The binder covers a mostly helical patch on a glutaredoxin domain-containing protein from the saguaro cactus, Carnegiea gigantea. Two stretches of the target form this surface, mixing oily side chains with polar and charged ones. Every structure and binding outcome here is a computer prediction, with no experimental measurement behind it.

The target sequence is MERLSELAKTKAAVIFAKSSCCMSHSITTLFHDLGANPAVYEIDRDPRGCEMEWALQKLGCKPTIPAVFIGGKFVGSAKDMERVSELARTKAAVIFAKSSCCMCHSIQSLFHDLGASPAVYELDHEARGREMEWALQRLGCNPTVPAVFIGGKYVGSARDVLGAHLNGSLKDMLIEAKAIWF

The starting minibinder is ALESLIQSIIQQIIQKHQKHNNRKTKKAILQILNLLIRTLKRKKTKTSKKLIKKLEKIKKKIEA

The binder's first helix lies against the target's M103, A158, R159, L162 and L166. Its second reaches from C102, S106 and L110 across to H165 and L166. Mutated residues always belong to the binder, and the partners named for them belong to the target. Each candidate is built on the current lead, the best design so far, and compared with it.

We begin with T39→E. The threonine, in the second helix, rests on C102 and M103 and hydrogen-bonds to S106. This variant is predicted to be a weaker binder than the current lead. Glutamate lies against H105 and S106 but loses the hydrogen bond and the contacts with C102 and M103. A long, charged side chain probably fits poorly where a compact one supplies both packing and a hydroxyl.

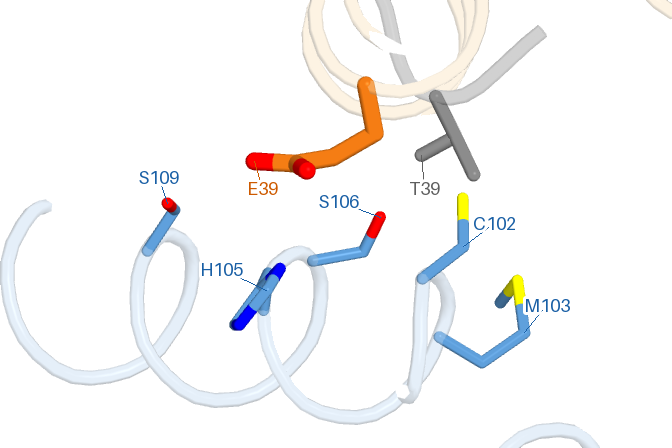
T39→E is shown near C102, M103, H105 and S106, with the old side chain gray, the new one orange and target residues blue. In every panel, a dashed line is a polar contact in that particular model; the text counts only contacts that most of the models share.

Next is I9→L + Q31→H + R38→Q. I9, in the first helix, contacts R159 and L162; in the second, Q31 hydrogen-bonds to H165 and R38 grazes S109 and D113. After these mutations, the modelled binder holds on about as tightly as the current lead. Leucine keeps only L162, histidine hydrogen-bonds to D113 and H165, and Q38 has no lasting partner. Gains and losses may cancel.

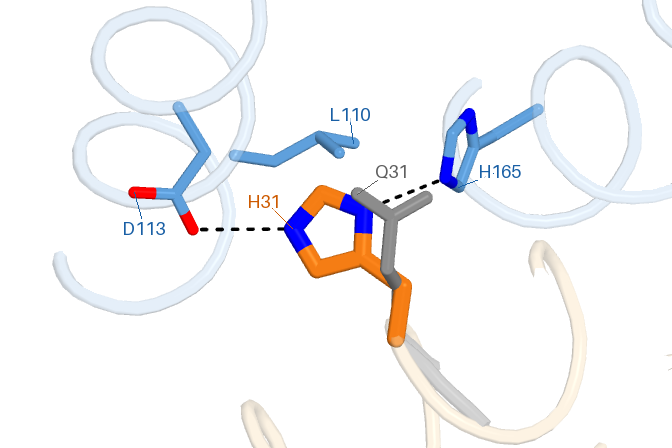
Q31→H is shown with the target's L110, D113 and H165.

I29→Y alters a second-helix residue that leans on L166. The variant is expected to bind far less avidly than the current lead. Tyrosine still touches L166, while I9 loses R159. The bulky ring may disturb how the helices sit, though the contacts alone hardly explain so large a drop.

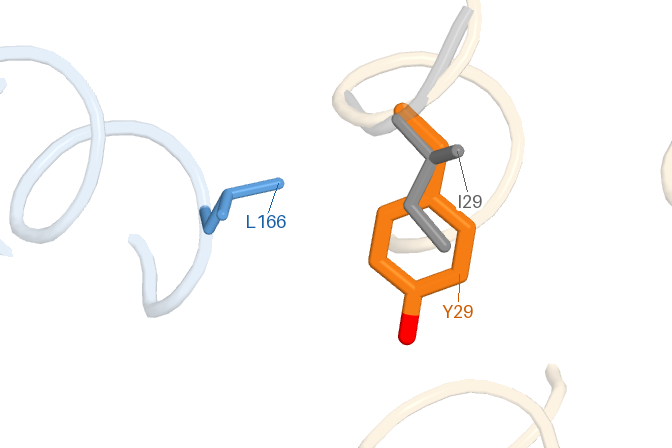
I29→Y is shown beside the target's L166.

Now consider A28→R, at a neighboring alanine that only brushes H165 and L166. The prediction is that it enhances binding. Arginine packs against H165 and the loop residue G168, so its length probably lets it cover surface beyond alanine's reach. This candidate becomes the current lead.

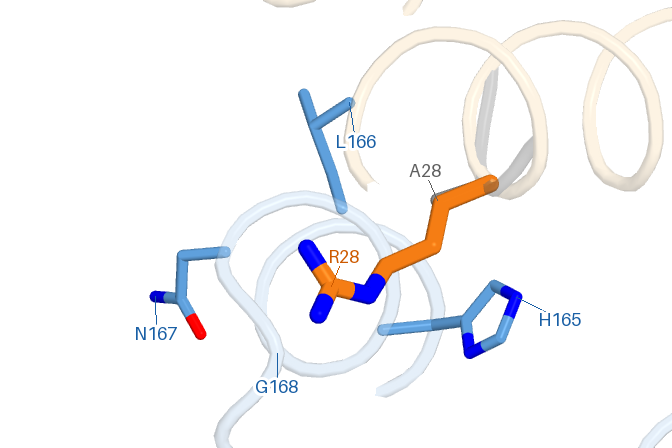
A28→R is shown with the target's H165, L166, N167 and G168.

L2→F + L5→M + I13→M changes the first helix, where L2 touches M103, L5 touches M103, A158 and R159, and I13 touches L166. The result is computed to be as effective a binder as the current lead. The replacements keep those partners, except that M5 loses A158. These positions seem to accept other hydrophobic shapes.

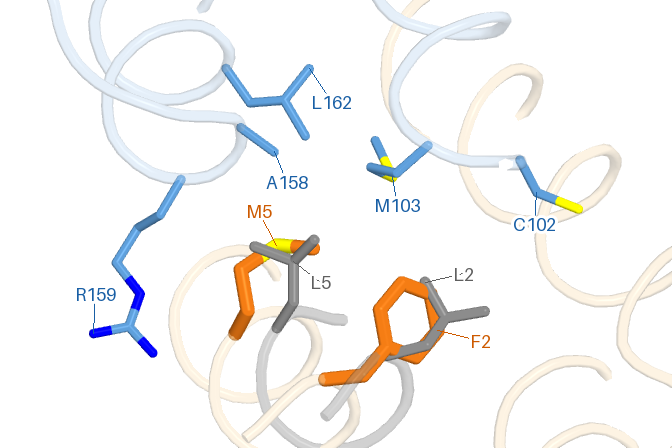
L5→M and L2→F are shown near the target's M103, A158 and R159.

In K16→I + Q31→H + I32→Y, the first-helix lysine contacts L166, Q31 bonds to H165, and I32 nestles against L162, H165 and L166. The binder is now expected to hold on much more loosely than the current lead. I16 keeps L166, but H31 shifts to D113, and Y32 leaves H165 and L166 to hydrogen-bond with S106. L2 and L5 lose contacts too. Crowding by tyrosine is plausible, although the mutations cannot be separated. Evidently, new hydrogen bonds need not mean a better fit.

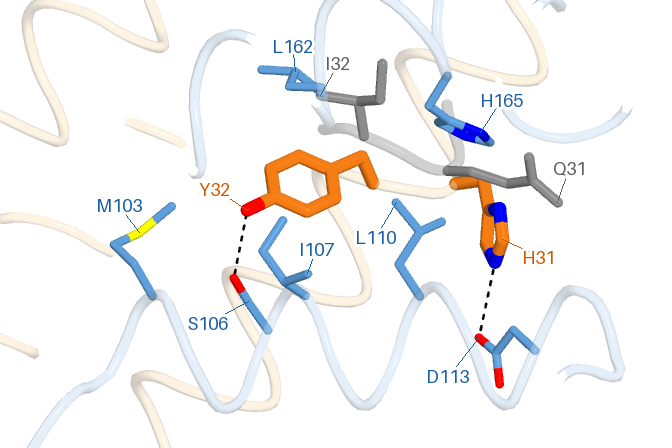
I32→Y and Q31→H are shown near the target's S106, D113, L162 and H165.

Q12→R + I14→K + K54→E follows. Q12, in the first helix, skims R159, G163 and L166, while I14 and the third helix's K54 have no consistent target partner. The variant is predicted to bind about as well as the current lead. R12 settles against G163, apparently to little effect, and the other two remain out of contact.

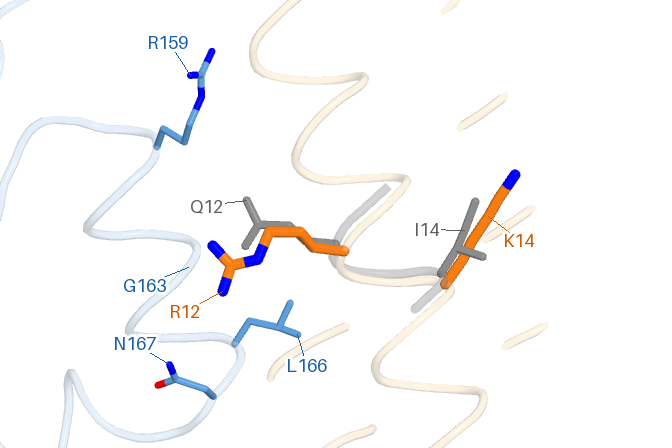
Q12→R and I14→K are shown with the target's R159, G163, L166 and N167.

K60→R changes a third-helix residue that sits off the interface. It is predicted to leave binding essentially unchanged. Arginine keeps the positive charge and likewise finds no partner.

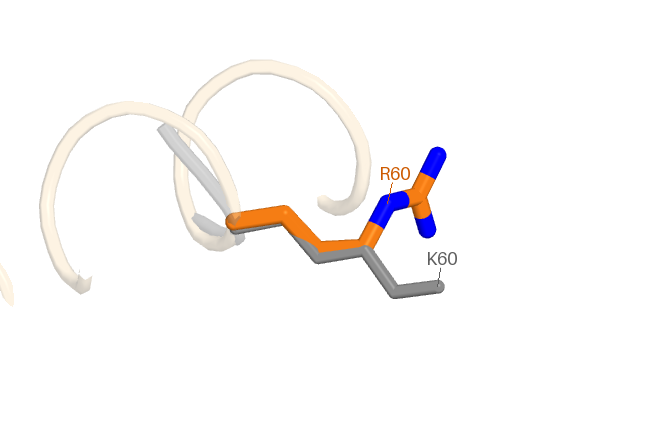
K60→R is shown with no target residue close enough to draw.

Take I9→N + R28→K + L36→Q. I9 lies on R159 and L162, R28 on H165 and G168, and the second helix's L36 on M103. This candidate is predicted to be a far weaker binder than the current lead. It has no reliable bound arrangement, so its contacts cannot be read. Replacing two hydrophobic residues with polar amides could undermine the interface or the binder's own core, and lysine may also be a poor substitute for arginine.

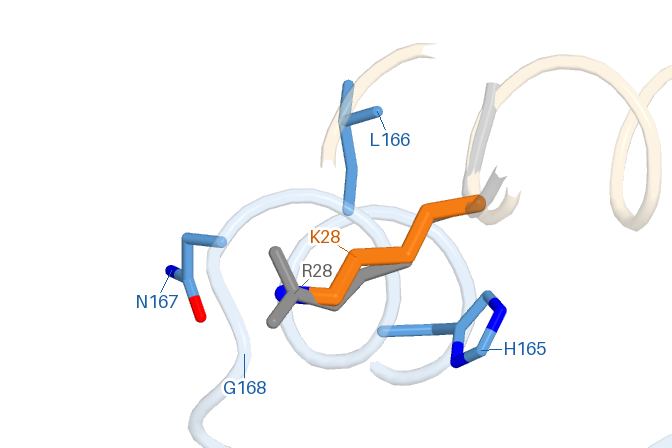
R28→K is shown with the target's H165, L166, N167 and G168.

L5→F + Q12→A + L35→F involves L5 on M103, A158 and R159, the lightly engaged Q12, and the second helix's L35 on S106. With these mutations, the modelled grip is looser than the current lead's. F5 adds L162, F35 spreads over M103, I107, L110 and L162, and A12 just grazes L166. R38 even forms a salt bridge with D113. However, L2, I9 and I13 each lose a partner, suggesting that the rings may push the first helix out of place.

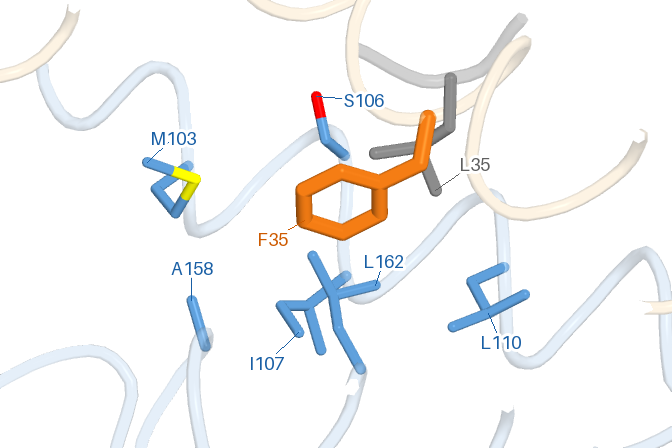
L35→F is shown among the target's M103, S106, I107, L110 and L162.

The next candidate is Q12→R + K16→E + I32→V. All three original residues border L166, with Q12 also skimming R159 and G163, and I32 contacting L162 and H165. The variant is predicted to bind more avidly than the current lead. R12 lies on G163 and L166, E16 on L166 and N167, and V32 on L162 and L166. Elsewhere, S8 gains R159 and L35 gains L162. The smaller valine may let the helices settle closer, and glutamate may pair with R12 one helical turn away. Q12→R brought no gain in its earlier combination, and no single mutation can take the credit here. All three pass into the current lead.

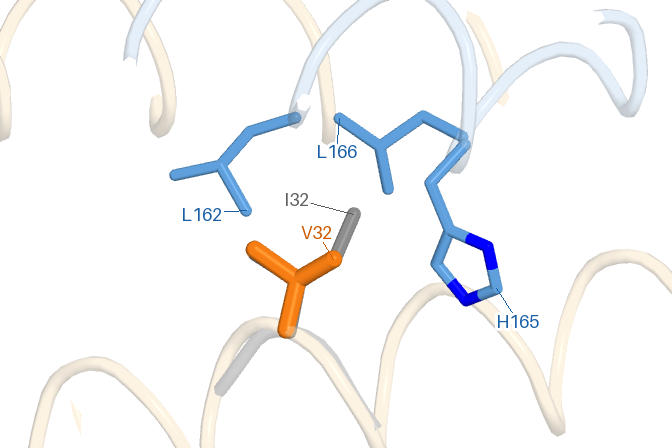
I32→V is shown with the target's L162, H165 and L166.

S8→V replaces a first-helix serine that now packs against R159 and hydrogen-bonds to it. The prediction is no real change in binding. Valine cannot make that bond but keeps the packing, so the hydroxyl seems dispensable.

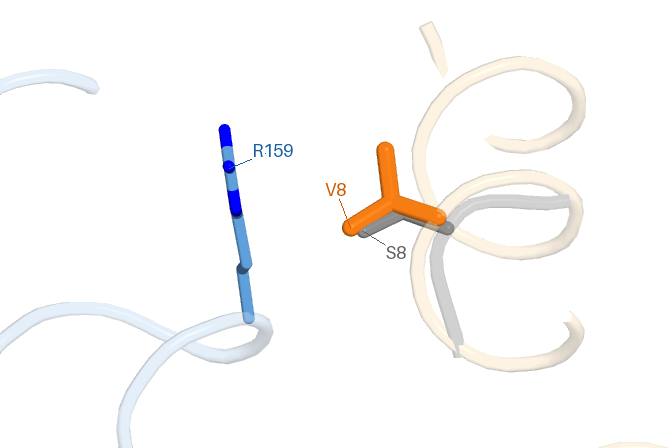
S8→V is shown beside the target's R159.

S8→V + T25→A + I58→L combines that mutation at R159 with changes to noncontacting residues in the second and third helices. This is computed to be as good a binder as the current lead. V8 again rests on R159, and A25 and L58 stay clear of the target. I9 loses R159 without evident cost.

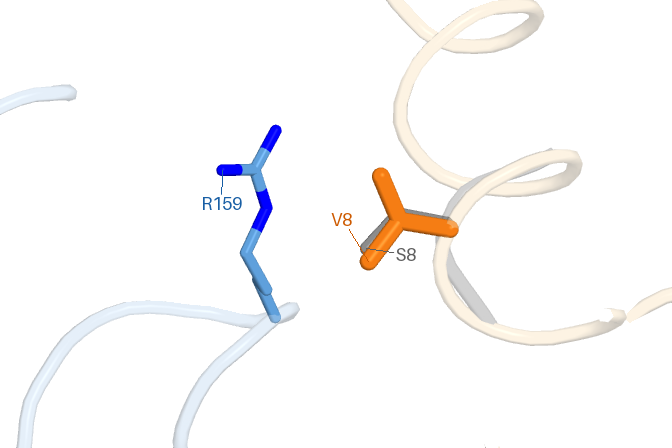
S8→V, from this combination, is shown with the target's R159.

K53→R sits in the third helix, with no regular target contact. After it, the binder is expected to hold on about as tightly as the current lead. The arginine also stays off the interface.

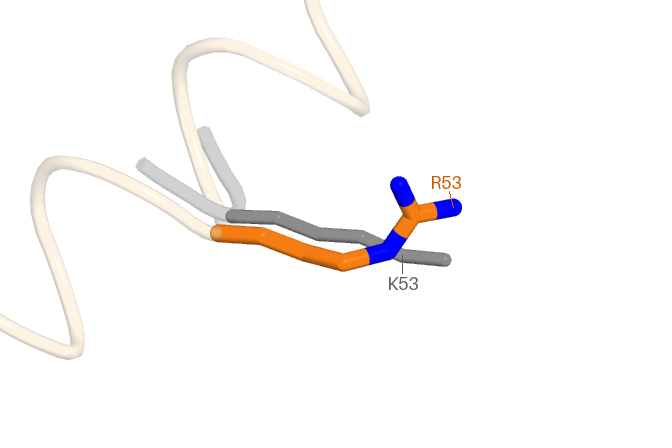
K53→R is shown with no target residue in drawing range.

I6→V shortens a first-helix residue that has no steady partner. The variant is predicted to bind about as well as the current lead. Valine has none either, and a new hydrogen bond from S4 to R159 appears to add little.

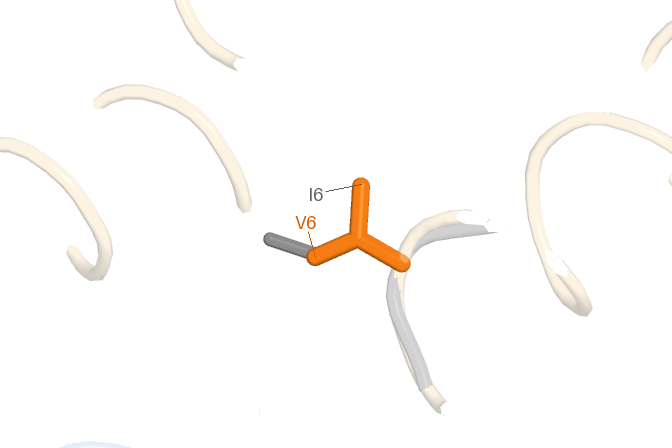
I6→V is shown with no target residue near enough to include.

Q11→K changes another noncontacting position in the first helix. Predicted binding stays about the same, probably because the added charge does not engage the target.

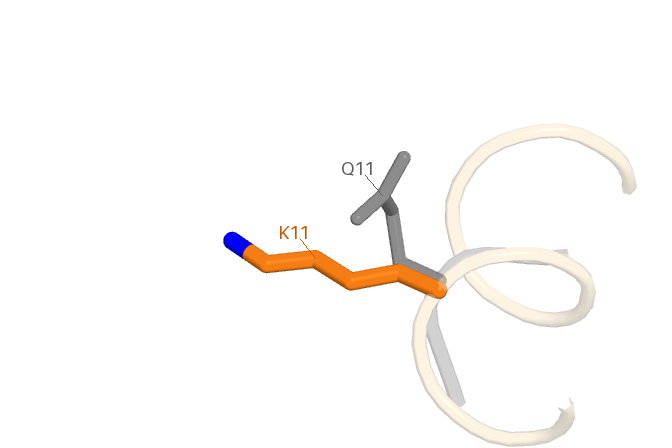
Q11→K is shown without target residues, since none lies close enough.

I58→L, by itself, alters a third-helix residue away from the interface. It is modelled to be as effective a binder as the current lead. Leucine is similarly hydrophobic and makes no lasting target contact.

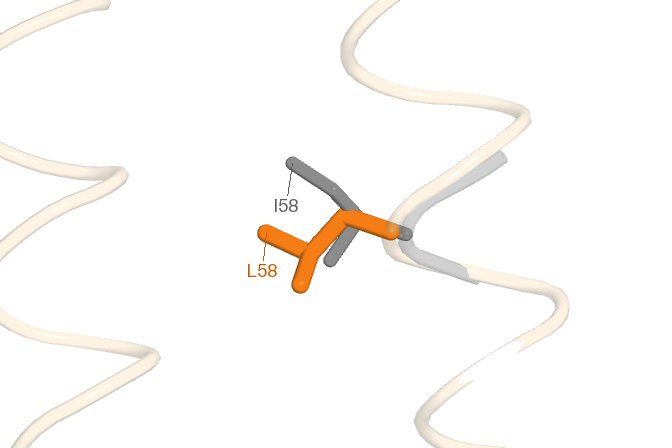
I58→L is shown with no target residue nearby to draw.

I29→Y returns on the updated design, where the isoleucine still leans on L166. The predicted hold is looser than the current lead's. Tyrosine keeps L166, but I9 again loses R159, and E16 loses L166 and N167. Both backgrounds suggest that the ring displaces the first helix.

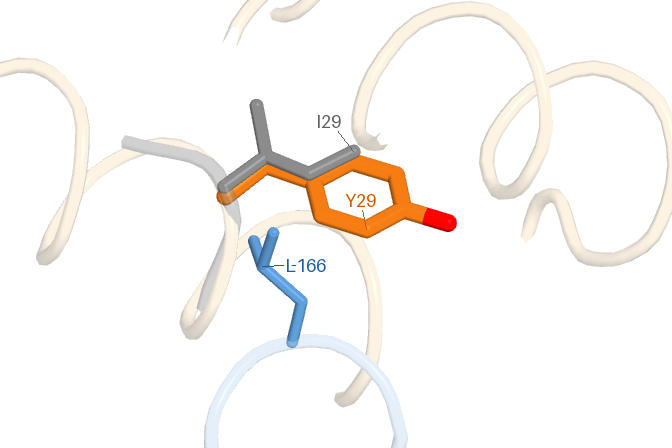
I29→Y is shown on the updated design beside the target's L166.

The best design overall carries Q12→R + K16→E + A28→R + I32→V. It is predicted to bind far better than the starting design, and its interface is modelled with confidence.

Its sequence is ALESLIQSIIQRIIQEHQKHNNRKTKKRILQVLNLLIRTLKRKKTKTSKKLIKKLEKIKKKIEA

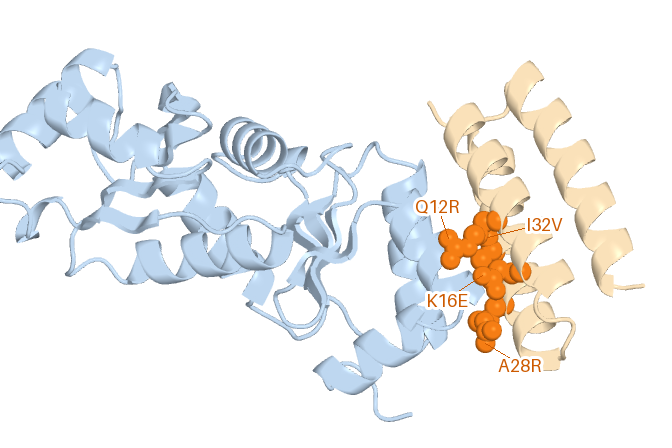
The final complex is shown with the target pale blue, the binder pale orange and the side chains that differ from the start as orange spheres.

The predictions favor a binder that covers the target's M103, L162 and L166 with moderately sized hydrophobic side chains. Binder positions 2, 5, 9, 13, 29, 32 and 35 provide this cover, with some freedom of shape in the first helix. Isoleucine is preferred to tyrosine at 29, and the compact, hydroxyl-bearing threonine to glutamate at 39, beside the target's S106.

At the edge, the clearest single gain is arginine at binder position 28, which in the final model lies over the target's G168 and hydrogen-bonds to the backbone of H165 and L166. R12, E16 and V32 are favored as a set around the target's L166, while position 31 suits a hydrogen-bonding partner for H165. Aromatic rings at 32 or 35 and polar amides at 9 and 36 are best treated with caution, though they fared poorly only in combinations. The changes tried away from the interface offer no predicted gain.